Binder design against a YlbF family regulator from Syntrophomonadaceae bacterium

Target: MSTNPYDNAHELSRSILQSEIFNNYLQTKKELDRKPASRDKVLEFRNRQMVVNRAHVTGEEVPADFIRQLSLDFAKLNQEKDIAAFFNAEAEFINMFNDIQEIIRQSIDKVLSE

Starting minibinder: NAYIELLQDFVNNALQTILQLLAKKEAVEENSGDDDEEAKKIIKKLDAEIEEAEKKYYKFLRLLQAAIKAEEQ

A model of the two together, with the target as the first chain:
Amino acid sequence: MSTNPYDNAHELSRSILQSEIFNNYLQTKKELDRKPASRDKVLEFRNRQMVVNRAHVTGEEVPADFIRQLSLDFAKLNQEKDIAAFFNAEAEFINMFNDIQEIIRQSIDKVLSE
Amino acid sequence: NAYIELLQDFVNNALQTILQLLAKKEAVEENSGDDDEEAKKIIKKLDAEIEEAEKKYYKFLRLLQAAIKAEEQ
Repeated sequence: MSTNPYDNAHELSRSILQSEIFNNYLQTKKELDRKPASRDKVLEFRNRQMVVNRAHVTGEEVPADFIRQLSLDFAKLNQEKDIAAFFNAEAEFINMFNDIQEIIRQSIDKVLSE
Repeated sequence: NAYIELLQDFVNNALQTILQLLAKKEAVEENSGDDDEEAKKIIKKLDAEIEEAEKKYYKFLRLLQAAIKAEEQ
């Protein structure tokens, strides 16, 4: 095994791209893209998420009713099988990526804290 | 900018977690009375989970804000 962190980072990237989690995410995205009505519902939801995110960045208040409606809409979207599969696969992929970053961070923190 | 797009995905996923927890909390509240001790325990647990999810959301949001500002420089 190489002690060069840059070579190991390339190997890590390759293993992520070959993983079931990443390939399932790509497959669910591909299947969603084949259904324009479902894809457009997800895109519309994403646009409304971005409104919330921008408001929080600029310090604007988001009405509680807007958040409540967004929560109900997300639950409704997840009743559609292909949309739910996409959201679940995306979340699993993001969680794996964050877990990998956390492994690196914790290893460094352990050394620096002692 | 691919880094900004990744941070947007993290922020959006964290928001979706918050939305799911809020929906669960509302469903418990609608199906319980004021004297339902089991519902009170569930709501307290959900409130703690919402707080943790909000911390992650604002962490990623701050990273996104900083990345956007750095690109504008």

All structures and binding outcomes here are computed, with no experimental measurements behind them.

Variant 1. The binder bearing Leu19His + Gln65Met is predicted to stick to the target far worse than the incumbent, which is the starting design. Leu19, on the binder's first helix, rests against target Leu70 and Ser71, with a backbone hydrogen bond to the latter. Histidine gives these up and touches Ile67 instead, while binder Gln16 loses target Phe45 and Phe87. Met65, on the second helix, still meets target Val57, so suspicion falls on the polar ring at 19.

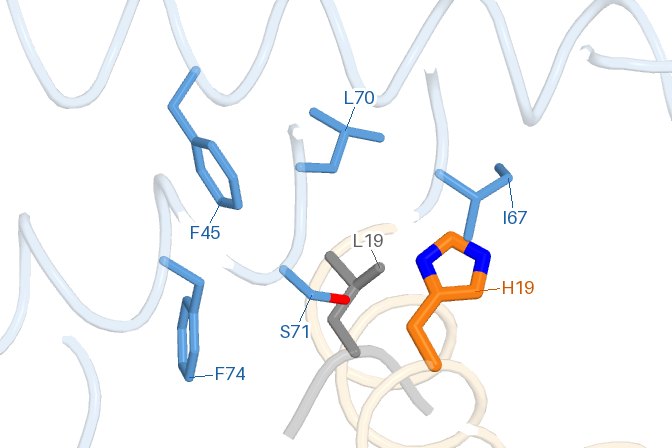
Leu19His near target Ile67, Leu70 and Ser71, with the old side chain gray, the new one orange and target residues blue. Each close-up shows one of several predicted models, with close polar atoms joined by dashes; a bond that most other predictions lack is treated as absent in the text.

Variant 2. Predicted effect on affinity, Gln8Val + Val11Ile: detrimental. These first-helix positions originally only graze target Met50 and Asn53, respectively, and the new side chains make fuller contact with the same partners. The contacts do not explain the loss, and the starting design stays.

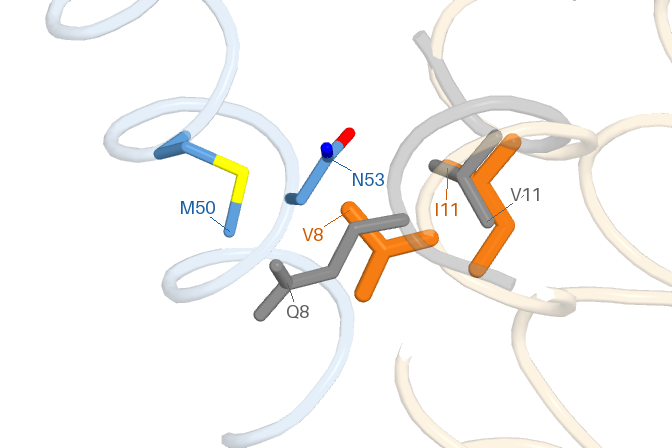
Gln8Val + Val11Ile with target Met50 and Asn53.

Variant 3. The Leu15Ser variant's modelled binding falls far short of the incumbent's. Leucine on the first helix lies against target Gln49 and Val52, whereas serine offers a hydrogen bond to Gln49 and no longer reaches Val52. Since this is a lone change, the position clearly matters in the model. A small hydroxyl group apparently cannot replace the nonpolar surface that leucine buries.

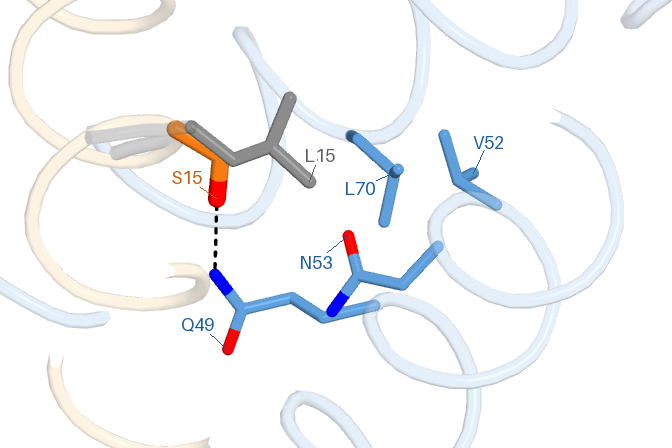
Leu15Ser with target Gln49 and Val52.

Variant 4. Phe10Leu + Asn12Tyr is expected to make the binder neither tighter nor looser than the incumbent. Leu10 keeps the first helix against target Ile94 and Phe97 and adds Phe93. Tyr12 trades asparagine's hydrogen bond to target Asn53 for a broad contact with Arg46, Gln49 and Met50, while binder Gln16 loses its hydrogen bond to Gln49. Gains and losses may cancel, and neither change is kept.

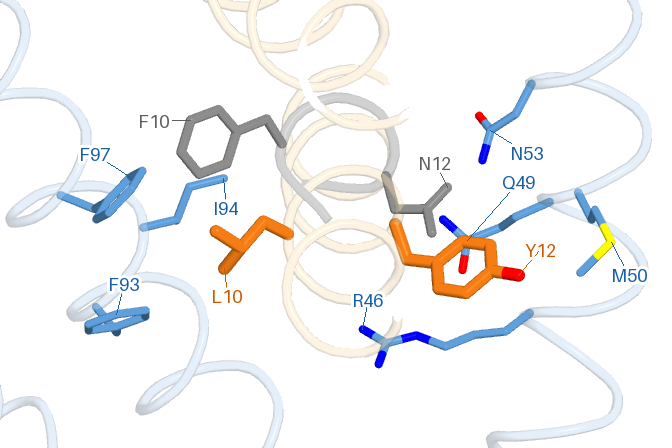
Phe10Leu + Asn12Tyr with target Arg46, Gln49, Met50, Ile94 and Phe97.

Variant 5. Engineered into the incumbent, Leu15Ala + Ala23Arg greatly loosens predicted binding. The complex cannot be modelled reliably, so there are no new contacts to read. Ala23 has no stable target partner in the incumbent, while Leu15 covers target Gln49 and Val52. Given the serine result, shrinking residue 15 is a plausible cause, although the bulky arginine could contribute.

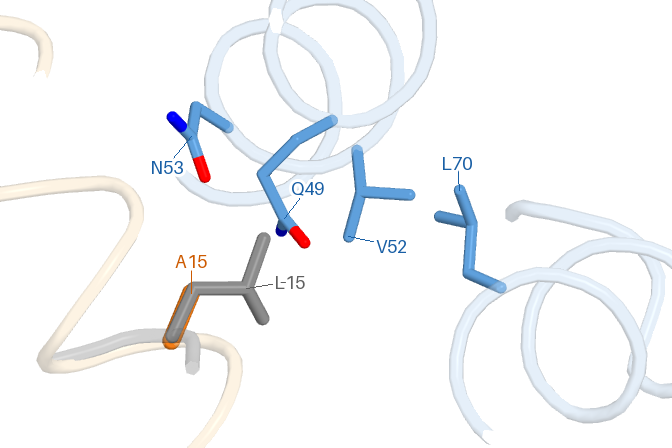
Leu15Ala with target Gln49 and Val52.

Variant 6. The binder bearing Gln16Asn + Glu26Asp + Tyr58Phe should, by prediction, stick about as well as the incumbent. The shorter Asn16 keeps the hydrogen bond to target Gln49 and the contact with Phe74, but lets go of Phe45 and Phe87. Asp26 loses the salt bridge to target Arg68, and Phe58 meets His56 as tyrosine did. That salt bridge and the tyrosine hydroxyl therefore look dispensable, at least in this combination. The incumbent is unchanged.

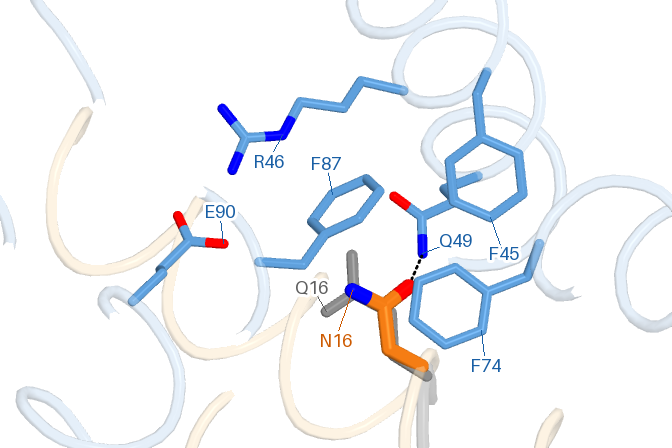
Gln16Asn with target Phe45, Gln49, Phe74 and Phe87.

Variant 7. Computed effect on affinity, Asp9Leu + Lys41Ala: beneficial. Asp9 on the first helix places a negative charge near target Glu90. Leucine removes that likely repulsion and makes a nonpolar contact with target Ile94. Position 41, on the second helix, has no steady partner before or after. The contacts point to position 9, though the two changes are not separated, and both enter the new incumbent.

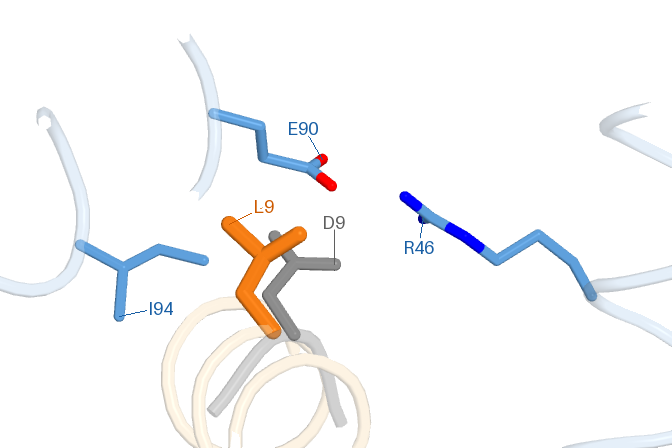
Asp9Leu with target Arg46, Glu90 and Ile94.

Variant 8. In the model, the Asn13His + Tyr57Leu variant underperforms the incumbent by a wide margin. His13 retains target Ala91 and Ile94 and adds a hydrogen bond to Asn95. On the second helix, Tyr57 hydrogen-bonds to target Asn53 and His56, which leucine cannot do, and the replacement only skims them. Binder Asn12 also loses its bond to Asn53. Disruption of this polar network seems the likelier cause, but histidine is not ruled out.

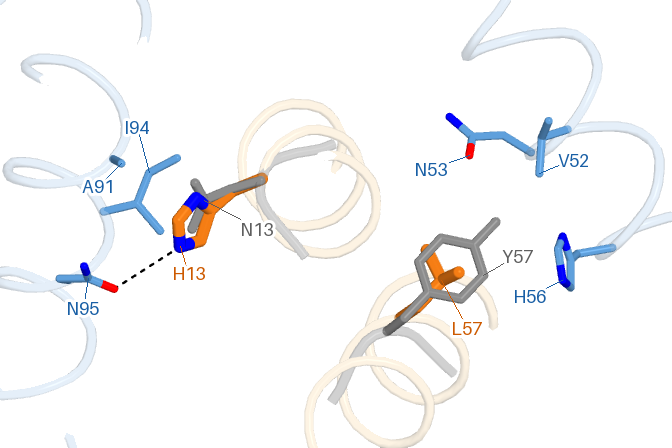
Asn13His + Tyr57Leu with target Asn53, His56, Ala91, Ile94 and Asn95.

Variant 9. Asn13Ser + Leu19Gln + Leu61Asn yields a much looser predicted binder than the incumbent. Ser13 keeps target Ile94 but loses Ala91. Gln19 leaves target Phe45, Ser71 and Phe74, touching Gln49 and Leu70 instead. Asn61 abandons the patch of Asn53, His56 and Val57 that leucine covered, and the binder shifts on the target. Making two interface leucines polar probably removes too much hydrophobic contact.

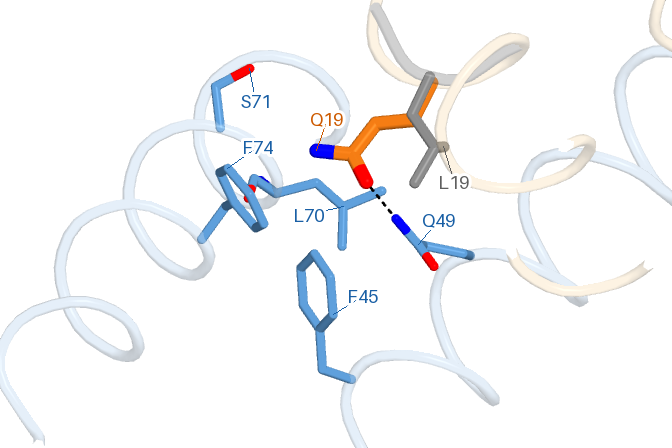
Leu19Gln with target Phe45, Gln49, Leu70, Ser71 and Phe74, the old binder laid onto the new pose.

Variant 10. Introduced into the incumbent, Asn12Phe tightens predicted binding. Phenylalanine forfeits the hydrogen bond to target Asn53, keeps the backbone bond to Gln49, and spreads across Arg46, Gln49 and Met50. Methionine and the carbon stretches of arginine and glutamine can all make good surfaces for an aromatic ring, which likely explains the gain. Tyrosine made the same contacts in variant 4 without a net benefit, but it carried a hydroxyl, came with Phe10Leu and sat in an earlier design. Phe12 is carried forward.

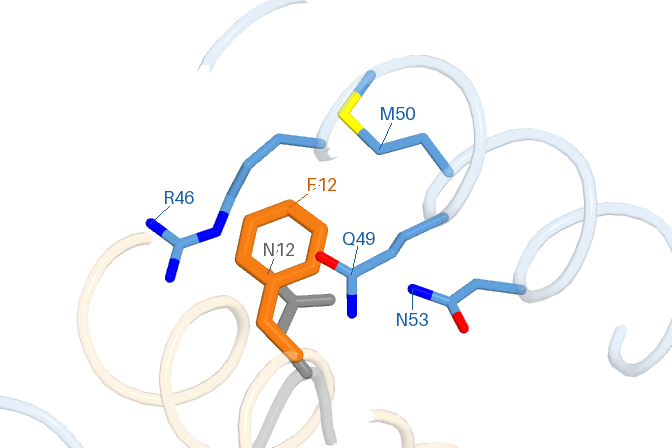
Asn12Phe with target Arg46, Gln49, Met50 and Asn53.

Variant 11. The binder bearing Phe10Leu + Leu15Tyr + Leu19Gln is predicted to hold the target far more weakly than the incumbent. No trustworthy binding arrangement emerges. Leu10 was tolerated in variant 4, which directs attention to the other two changes. Tyrosine may be too bulky beside target Gln49 and Val52, and glutamine again puts a polar group where leucine meets Phe45 and Leu70.

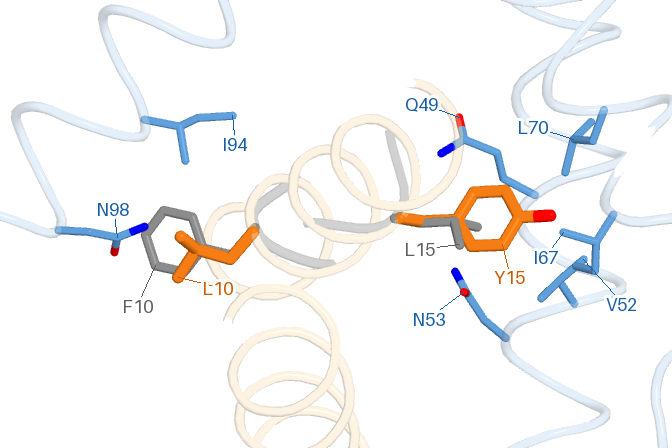
Phe10Leu + Leu15Tyr with target Gln49, Val52, Ile94 and Asn98, the variant laid onto the earlier design's pose.

Variant 12. Effect on affinity, Lys59Tyr + Phe60Lys: essentially none expected. On the second helix, Lys59 only brushes target Glu102, and tyrosine finds no lasting partner. Lys60 replaces the ring's contact with target Asn98 with a hydrogen bond, while binder Phe10 loses touch with that residue. This edge of the interface seems to accept either chemistry, and the incumbent stays.

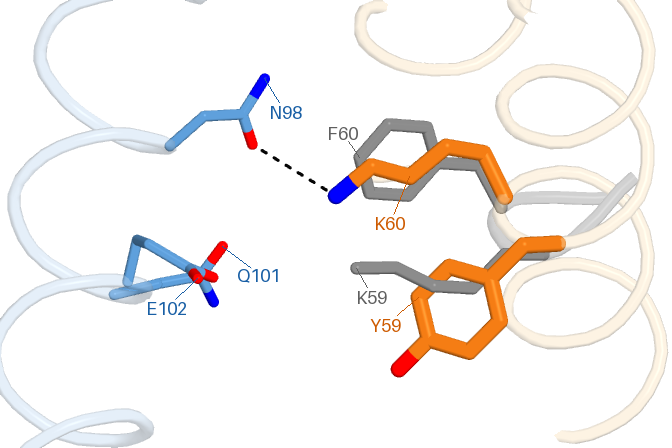
Lys59Tyr + Phe60Lys with target Asn98 and Glu102.

Variant 13. The Leu19Lys + Lys59Glu variant's computed binding trails the incumbent's badly. The model cannot place the binder with confidence. Position 59 has little contact to lose and has just tolerated tyrosine, although reversing its charge near target Glu102 could hurt. The stronger suspect is Lys19, which would bring a charge into the hydrophobic site beside target Phe45 and Leu70.

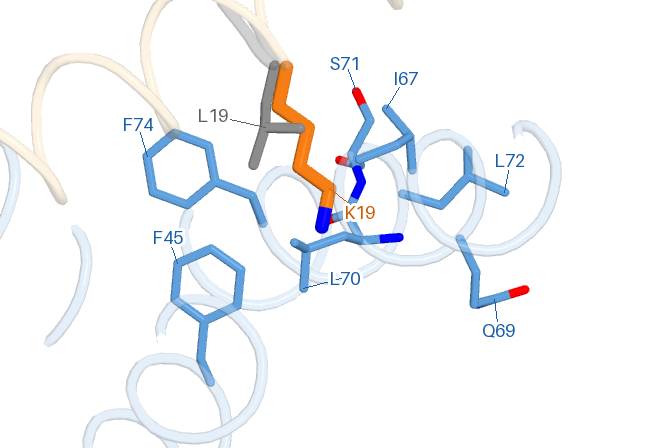
Leu19Lys with target Phe45, Leu70 and Ser71, the variant laid onto the earlier design's pose.

Variant 14. Leu19Glu + Glu26Arg + Tyr58Arg likely makes the binder far looser than the incumbent, according to the model. Again there is no dependable complex to inspect. Glu19 would put a charge by target Phe45 and Leu70, Arg26 would face its former salt-bridge partner Arg68 with a like charge, and Arg58 removes the ring against His56. Any of these could hurt, so the blame cannot be assigned.

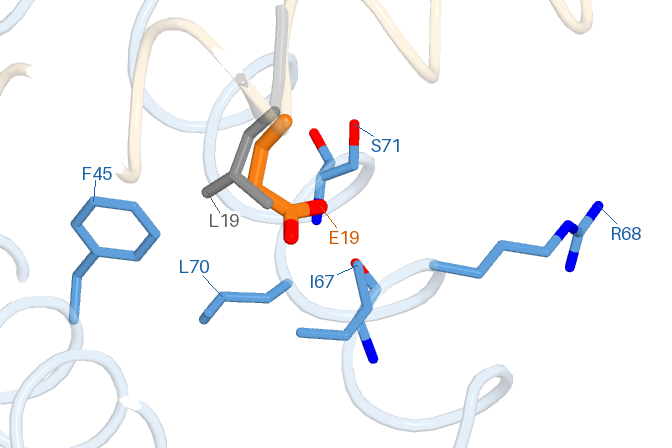
Leu19Glu with target Phe45, Leu70 and Ser71, the variant laid onto the earlier design's pose.

Variant 15. Built into the incumbent, Gln65Val leaves predicted binding about where it was. Both side chains touch target Val57 from the far end of the second helix, as methionine did in variant 1. The position appears permissive, which supports reading that earlier loss as a problem at 19. Gln65 stays.

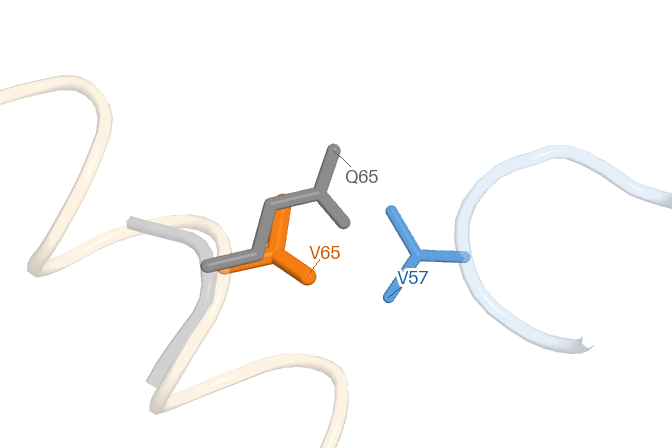
Gln65Val with target Val57.

Variant 16. The binder bearing Leu9Asp + Phe10Ile is expected to stick about as well as the incumbent. By now Leu9 makes only glancing contacts. The restored aspartate again lies near target Glu90, but also forms a salt bridge with Arg46, which may offset the repulsion. Ile10 retains target Ile94 and Phe97 and loses Asn98. Leucine at 9 is evidently not essential here, which tempers the reading of variant 7. Neither change is kept.

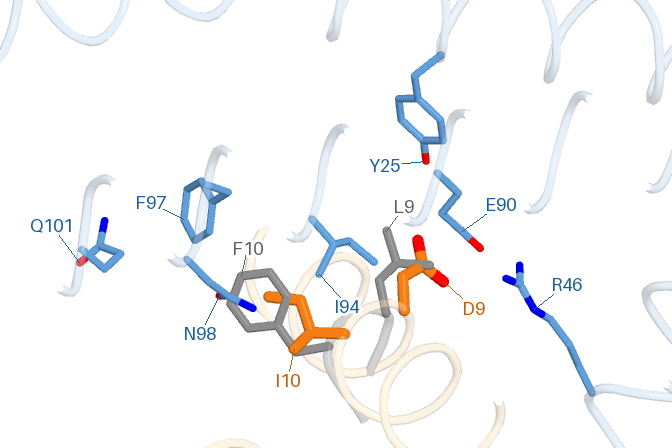
Leu9Asp + Phe10Ile with target Arg46, Glu90, Ile94, Phe97 and Asn98.

Variant 17. Predicted effect on affinity, Phe10Val + Asn13Val + Gln16Asp: beneficial. Val10 keeps only target Ile94, against which binder Leu9 now settles too. Val13 drops a hydrogen bond to target Asn95 and lies against Glu90, Ala91 and Ile94. Asp16 gives up target Phe45 and Phe87, retains Phe74 and the hydrogen bond to Gln49, and gains a salt bridge with Arg46, though Glu90 is close by. Binder Phe12 loses its backbone bond to Gln49. The salt bridge and a nonpolar residue at 13 are plausible sources of the gain, but none of the changes is isolated. All three are kept.

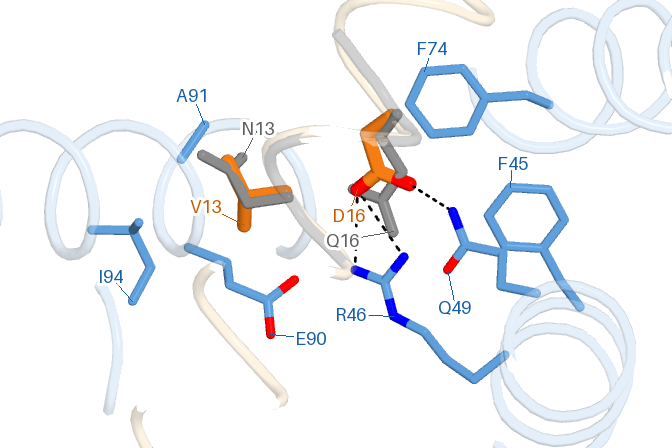
Asn13Val + Gln16Asp with target Arg46, Gln49, Phe74, Glu90, Ala91 and Ile94.

The best design overall is variant 17, carrying Asp9Leu + Phe10Val + Asn12Phe + Asn13Val + Gln16Asp + Lys41Ala. It has a confidently modelled interface and is predicted to bind far better than the start.

Final sequence: NAYIELLQLVVFVALDTILQLLAKKEAVEENSGDDDEEAKAIIKKLDAEIEEAEKKYYKFLRLLQAAIKAEEQ

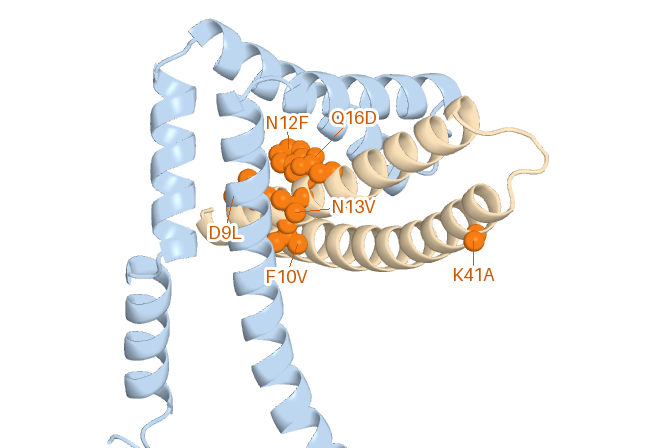
The whole final complex, with the target pale blue, the binder pale orange and side chains that differ from the start as orange spheres.

The predictions favor a first helix anchored by leucine at 15, against target Gln49 and Val52, and leucine at 19, against Phe45, Leu70 and Phe74. Every variant that shrinks or enlarges 15, or makes 19 polar or charged, does far worse, although 19 is never changed alone. Phenylalanine at 12, across target Arg46, Gln49 and Met50, is the one gain traced to a single change. The best combination also has aliphatic residues at 9, 10 and 13 around target Ile94, and aspartate at 16 paired with Arg46.

On the second helix, the predictions favor keeping Tyr57 for its hydrogen bonds to target Asn53 and His56, Leu61 against His56 and Val57, and probably an aromatic ring at 58, all on evidence from combined changes. Binder positions 10, 59, 60 and 65 allow some latitude. Beyond disturbing the two anchor leucines, the things to avoid are the Gln8Val + Val11Ile pair and, more tentatively, an acid near target Glu90 that lacks a compensating salt bridge.